# Reshaping a helical minibinder against a Cohaesibacter phosphoesterase

A tyrosine that follows two prolines in a surface loop marks this site on a putative phosphoesterase from Cohaesibacter. A 63-residue minibinder was modelled against it, and each new design was made from the best design so far. All structures and outcomes here were computed predictions, and none was measured experimentally.

Target sequence: MGWQKRLQQCSLSSSLPEGFEERQPDGETPTSSDPEPASPVEYAFSHAGEAFVASLSGALYWPEQKTLLVADLHLEKGSSFARLGQFLPPYDSQRTLALLALDIAHFKPDTVICLGDSFHDVDGPKRLPTSVADRLQALTSAHQWIWLTGNHDPLSSIDLGGEICDIRQMEGAGRAVILCHEPGESAGLEVSGQPDMPCLEICGHLHPVARIPGRGRTLRRKCFVLAKDRIIMPAYGSYTGGLELCEEAFAPYMSEDAKLLVIGRQTLAMHGASISVPRSSSRRRR

Starting binder: MEEFDPKNKSEIQRELIKVMHEEYEEFVKLADKFTSVIEINEFYDELFDNYKEYQKEFKEILR

Backbone model:
């Protein structure tokens, strides 16, 4: 009768942190309460002439443009499997929104850009809980918000606010910066103003994951891939399995000078790409 | 677990999952009070593991 025991544990909500039920959201004295945790982990770096700040969540802040970038939200992925009798918890969109709201409150961007695959499937918008949709609309109303289209992105079937486009060109410190969903989409584009400089491409889609040797086992960690003229963002959403960097899809980007910004549980860390090991070298198989 | 009408097994399972989701929706609202990525990740990791445990037990009870 494990589920009854767990329901009993959930109904013991009085064990929740003090103040959740007793606090009035309006007008109460937050400055007199215990200090907020002061360890949002972020990692400042330069790449291709631009300064960035990565968040432990997988978001990328671009201070010069006051722009927050996220990739591959995959909203409603959990609920797409419950309909088929497969049991992924259907609270992934709520988690994603909690992270996104936190990043926005921390970085205070003027602009938020989602780099495609914002919904998992064409029916995802129909399954989106009203509370999530309302919160998302509040965010899109308070910021310049841009949705790039992706392979599985049915944004046209729901009005969440913001602007929808395929590719976004921005002006960087000394070159154009192209925001797109998939690596390579900047190839062949007419880039105004600077035809002799290669652009910096920032994209998602591949969901990069590094296999990091750990104590007694390997660990799978989301990462940013920092290639010569490209940043490949980690997937922001839950259940986004990811492609290991030894996969053939990454081969064009995994040169000796490529770097990985690896997202750990508590910190981000910059490594050369060779830190990620192939799966076939594992001796843990039983 | 109480005895079930076998003809209504899948309906009873859906009702149990519905009650569980109502409880989890209330817990998810409390997660919006967290102010760090680490706290949000730890909360949802535990929530997801708990959810999967309940579903496995519901399936075994109704098998």
């Amino acid at each position: 009768m494990g589920w009854q025991k767990r329901l009993q544990q959930c109904s013991l909500s009085s064990s929740l942190p003090e103040g959740f039920e007793e606090r009035q959201p309006d007008g109460e004295t937050p400055t007199s309460s215990d200090p907020e945790p002061a360890s949002p982990v972020e990692y400042a770096f330069s790449h291709a002439g631009e300064a960035f700040v990565a968040s432990l969540s997988g978001a990328l802040y671009w201070p010069e443009q006051k722009t927050l970038l996220v990739a591959d939200l995959h909203l409603e992925k959990g609920s797409s499997f419950a309909r088929l009798g497969q049991f992924l918890p259907p609270y992934d969109s709520q988690r994603t929104l909690a992270l996104l709201a936190l990043d926005i409150a921390h970085f205070k961007p003027d602009t938020v850009i989602c780099l495609g695959d914002s919904f998992h499937d064409v029916d995802g918008p129909k399954r989106l809980p009203t509370s999530v949709a309302d919160r998302l609309q509040a965010l899109t109303s308070a910021h310049q918000w841009i949705w790039l289209t992706g392979n599985h992105d049915p944004l046209s079937s729901i009005d969440l606010g913001g602007e929808i486009c395929d590719i976004r060109q921005m002006e960087g410190a000394g070159r154009a910066v192209i925001l797109c969903h998939e690596p390579g989409e900047s190839a062949g584009l007419e880039v105004s103003g600077q035809p002799d400089m290669p652009c910096l491409e920032i994209c998602g889609h591949l969901h990069p994951v590094a296999r990091i040797p750990g104590r007694g086992r390997t660990l799978r960690r989301k990462c940013f891939v920092l290639a010569k003229d490209r940043i490949i963002m980690p997937a922001y959403g839950s259940y986004t399995g990811g492609l290991e960097l030894c996969e053939e899809a990454f081969a064009p980007y995994m040169s000796e000078d490529a770097k990985l910004l690896v997202i750990g549980r508590q910190t981000l860390a910059m490594h050369g790409a060779s830190i990620s090991v192939p799966r076939s070298s594992s001796r843990r198989r039983r | 677990m109480e005895e079930f009408d076998p003809k209504n097994k899948s309906e009873i399972q859906r009702e149990l999952i519905k009650v569980m989701h109502e409880e989890y929706e209330e817990f998810v609202k409390l997660a919006d009070k967290f102010t760090s990525v680490i706290e949000i990740n730890e909360f949802y990791d535990e929530l997801f593991d708990n959810y999967k445990e309940y579903q496995k037990e519901f399936k075994e009870i109704l098998r």

At the start, both binder helices touched that tyrosine, target Y91. Helix 2 also lay against the target helix bearing R95 and L99.

## The edges near target F87 and R135

The substitution K59M, near the end of helix 2, left predicted binding about the same and was not kept. The lysine had only grazed target G85, and the methionine found no lasting partner. The binder shifted, bringing its Y24 against target L7, without a net benefit.

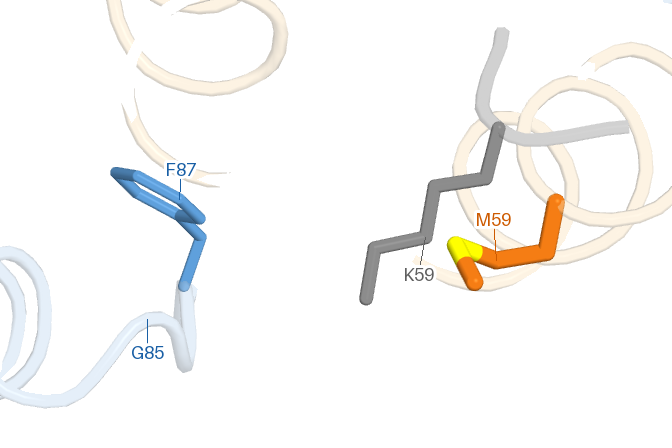
K59M near target G85 and F87, with the old side chain in gray, the new one in orange and target residues in blue. The close-ups each come from a single predicted structure, whose polar contacts are dashed; the text follows the consensus of the predictions, so the two can differ.

Pairing D32Q in helix 1 with F58V in helix 2 had a neutral predicted effect, and neither was retained. Glutamine gave up the salt bridge from binder D32 to target R135, while position 58 made no consistent contact before or after. That bridge may have contributed little, as is common for charge pairs exposed to water.

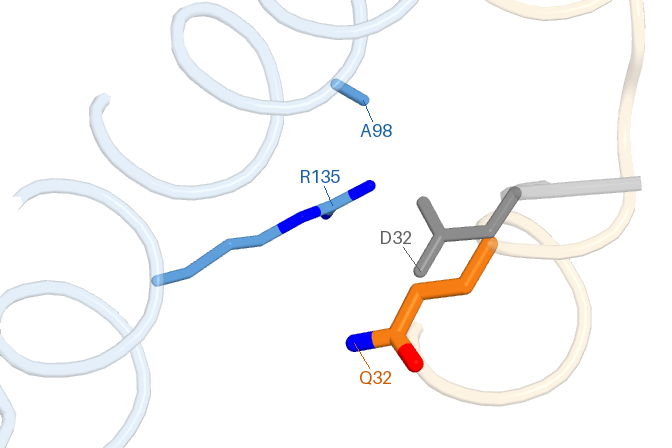
D32Q with target A98 and R135.

Q55I, in helix 2, was predicted to improve binding and gave the new best design so far. Both side chains rested against target F87, though the binder's placement changed. Isoleucine probably suited the aromatic ring because it offered a hydrocarbon surface without a polar amide to strip of water.

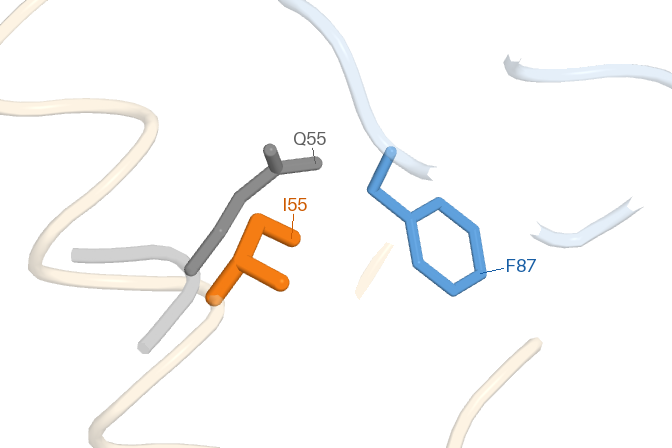
Q55I beside target F87.

## The surface from target W3 to R95

The design with M20V and Y24L in helix 1 was a poorer predicted binder and was set aside. Binder M20 had leaned on target W3, whereas valine only brushed target L7. Leucine kept the tyrosine's partners, target L7 and Y91, but binder K52 lost target P89. The smaller side chains may have filled this hydrophobic patch less well, although their effects could not be separated.

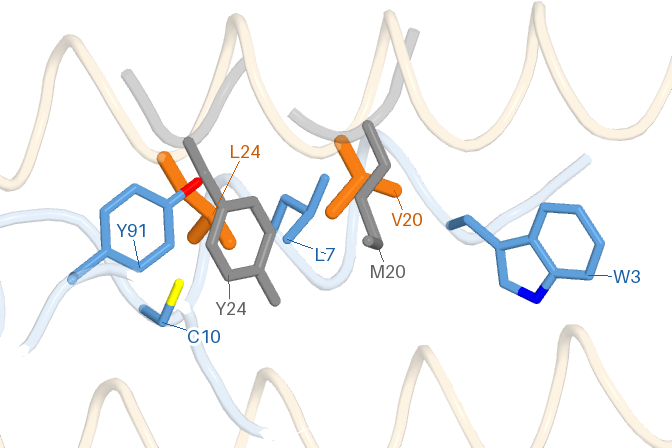
M20V and Y24L among target W3, L7, C10 and Y91.

For E25H in helix 1 with N41Y in helix 2, the predicted effect was strongly negative, and both were discarded. Binder E25 had scarcely reached target Y91, while N41 had hydrogen-bonded to target R95. The new complex could not be modelled reliably, so its contacts offered no explanation.

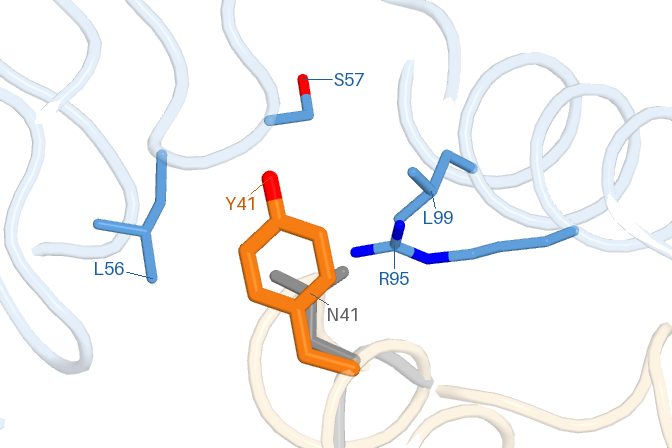
N41Y laid onto the earlier design's pose, with target L56, S57, R95 and L99.

Together, F43L and L47I in helix 2 were predicted to impair binding severely and were dropped. Position 43 lost its contact with target S11, and position 47 moved from target L7 to Y91. In the shifted complex, binder H21 met target P90, but binder Y54 left target W3. Removing a ring and moving a side-chain branch may have loosened the fit along the target's N-terminal segment, even though both residues stayed hydrophobic.

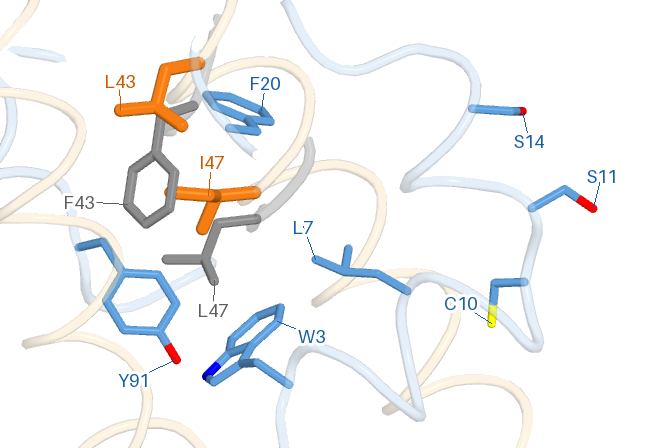
F43L and L47I with target residues including W3, L7, S11 and Y91.

Combining N41Y with E57R, also in helix 2, gave a far poorer predicted binder, which was not carried forward. The tyrosine lay against target L56, R95 and L99 and hydrogen-bonded to the L56 backbone, replacing asparagine's bond to R95. Position 57 had no stable contact in either form, but binder E23 and Y54 both lost target W3. A bulky ring at position 41 may have gained local contacts by displacing the rest of the binder. Both designs containing N41Y fared badly, which cast suspicion on it, though it was never tested alone.

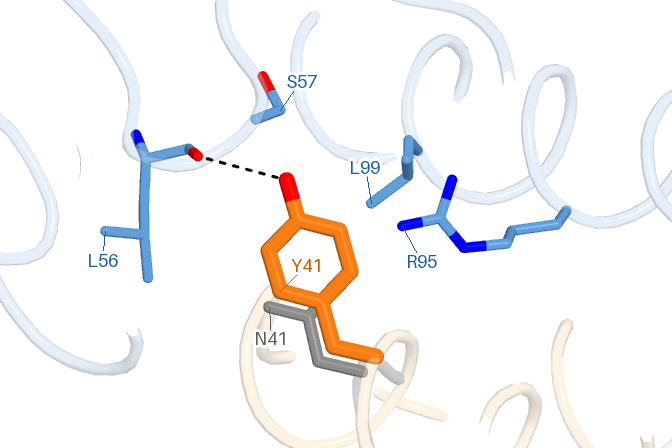
N41Y with target L56, S57, R95 and L99, the old binder laid onto the new pose.

A31I, in helix 1, was predicted to diminish binding, so alanine stayed. Isoleucine reached target R95 and A98, where alanine had made no regular contact. As the binder moved, its Y44 gained a hydrogen bond to target Y239, its F27 traded target L7 for Y91, and its F48 lost target Y91 and R95. The added bulk seemed to disturb more useful packing than it supplied.

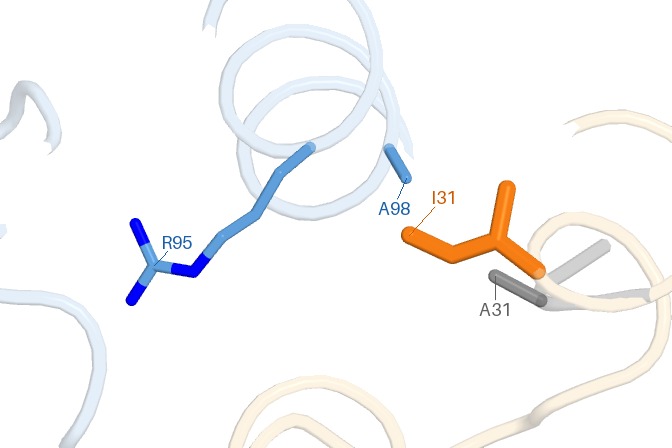
A31I with target R95 and A98, the old binder laid onto the new pose.

The helix 2 substitutions Y44F and F48D had a positive predicted effect, and both entered the best design so far. Position 44 kept target R95 and exchanged target Q94 for Y91. Binder F48 had packed against target P89, Y91, R95 and Y239. Aspartate instead formed a salt bridge with R95 and hydrogen bonds with Y91 and Y239, and also touched target F20.

Nearby, binder L47 gained a backbone hydrogen bond to target Y91, binder Y51 bonded to the backbone of target L88, and binder D49 paired with target R23. Packing was lost between binder Y51 and target Y91, and between binder K52 and target P89. A carboxylate plausibly satisfied polar groups that phenylalanine could only cover, but the gain belonged to the two substitutions jointly.

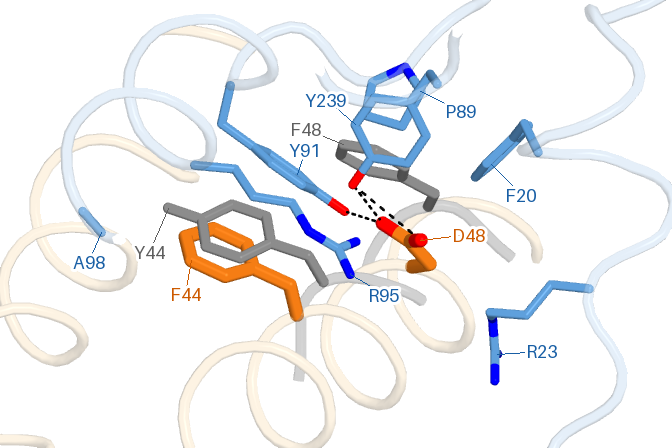
Y44F and F48D with target residues including R23, Y91, R95 and Y239.

## The binder's periphery and the target's F87 loop

E15A, in helix 1, made little difference to predicted binding and was not adopted. Neither side chain engaged the target. The binder shifted and its D49 lost the salt bridge to target R23, apparently at little cost.

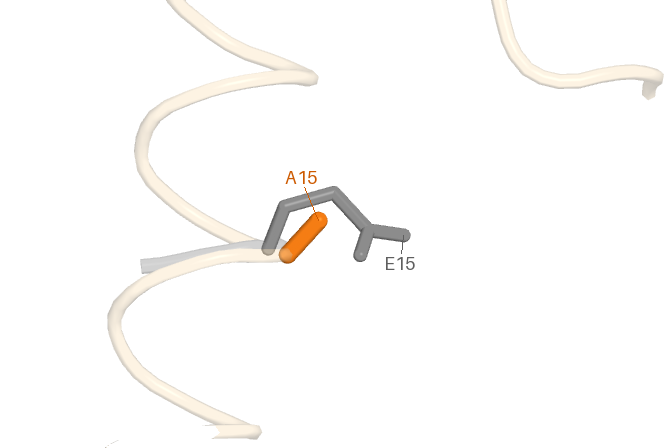
E15A, the old binder laid onto the new pose, with no target residue close enough to be drawn.

With F4L in the binder's N-terminal loop and Y51W in helix 2, the predicted effect was neutral, and the best design so far stood. Position 4 had no persistent target contact. Tryptophan preserved packing along target F87 to P90, lost target F20, and hydrogen-bonded to the backbone of F87 in place of L88. Binder D49 again parted from target R23. Either aromatic side chain seemed able to serve this loop.

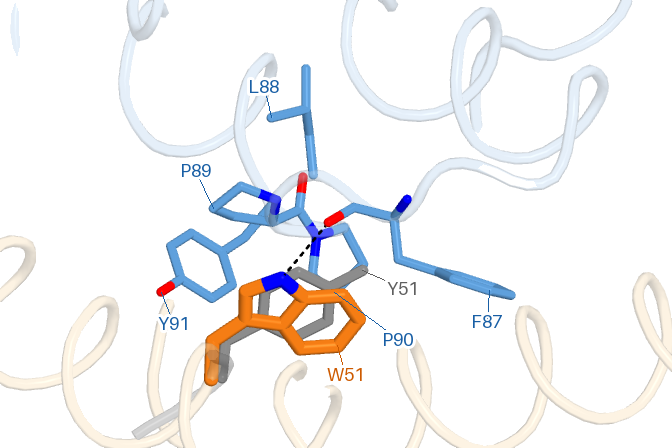
Y51W along target F87, L88, P89, P90 and Y91, the old binder laid onto the new pose.

F4L with the helix 2 substitution F58L yielded a comparable predicted binder and was not kept. The pose changed, but neither position held on to the target before or after, consistent with the lack of effect.

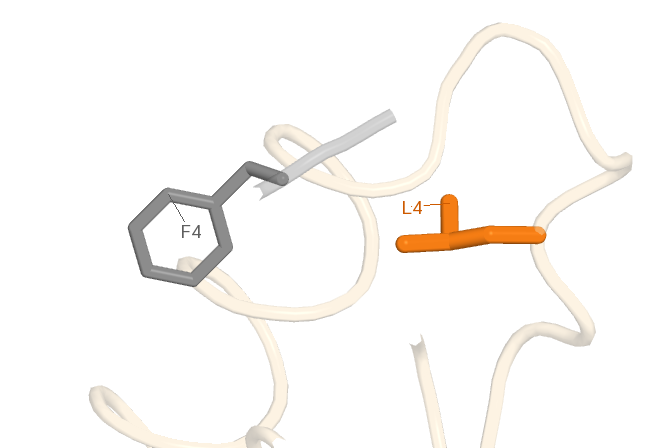
F4L, the old binder laid onto the new pose, with no target residue near enough to be drawn.

L16F in helix 1 and D49N in helix 2 were predicted to boost binding, and both were carried forward. Phenylalanine reached target W3 and F87, which leucine had not engaged, and binder Y54 gained target L7. Asparagine gave up the salt bridge to target R23, which earlier designs had lost without evident harm. The new aromatic packing was the likelier cause, although neither substitution was tried alone.

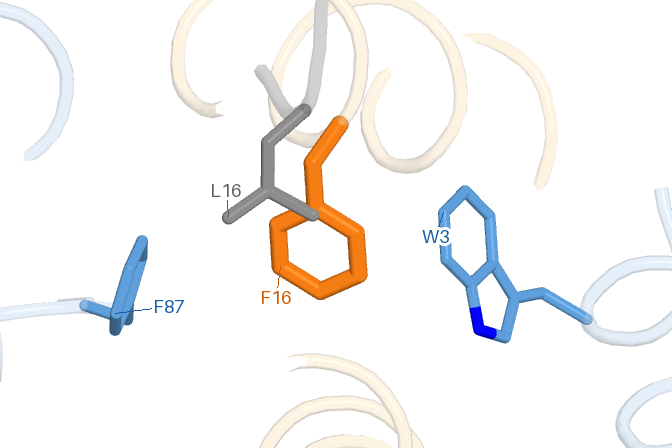
L16F with target W3 and F87, the old binder laid onto the new pose.

The predicted effect of I55T in helix 2 was negative, so isoleucine remained. Threonine still touched target F87, but with a smaller side chain bearing a hydroxyl. Since glutamine had also done less well than isoleucine, the position appeared to favor a nonpolar surface.

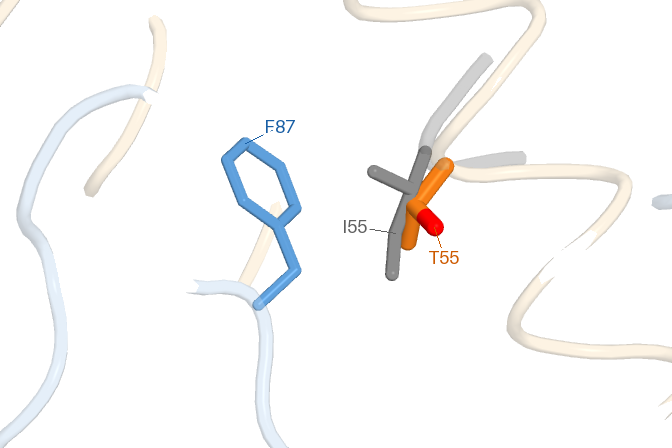
I55T beside target F87.

## The whole interface

The best design overall carried L16F, Y44F, F48D, D49N and Q55I. It was a far better predicted binder than the start, and its interface was modelled with confidence.

Final binder: MEEFDPKNKSEIQREFIKVMHEEYEEFVKLADKFTSVIEINEFFDELDNNYKEYIKEFKEILR

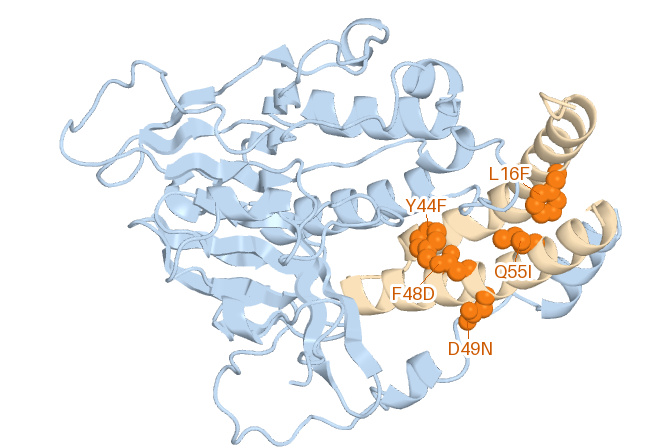
The final complex, with the target in pale blue, the binder in pale orange and side chains that differ from the start as orange spheres.

At the centre of this site, the predictions favored polar partners for target Y91, R95 and Y239, flanked by hydrophobic packing. In the binder, that meant aspartate at 48 together with phenylalanine at 44, while N41 and D45 also engaged target R95. Binder V37, I38 and I40, never varied, covered the patch around target L56 and L99.

Around target F87, W3 and L7, the predictions favored substantial nonpolar or aromatic binder side chains: isoleucine at 55, phenylalanine at 16 (introduced with N49), and the original M20 and Y24. Position 51 accepted either tyrosine or tryptophan, each able to pack on the target loop and hydrogen-bond to its backbone.

The predictions disfavored polar residues at binder position 55, and designs that added bulk at 31 or 41, shrank 20 and 24 together, or reshaped 43 and 47 together. Several of those designs gained contacts locally while losing others elsewhere, so a new contact was best judged by what happened across the whole modelled interface.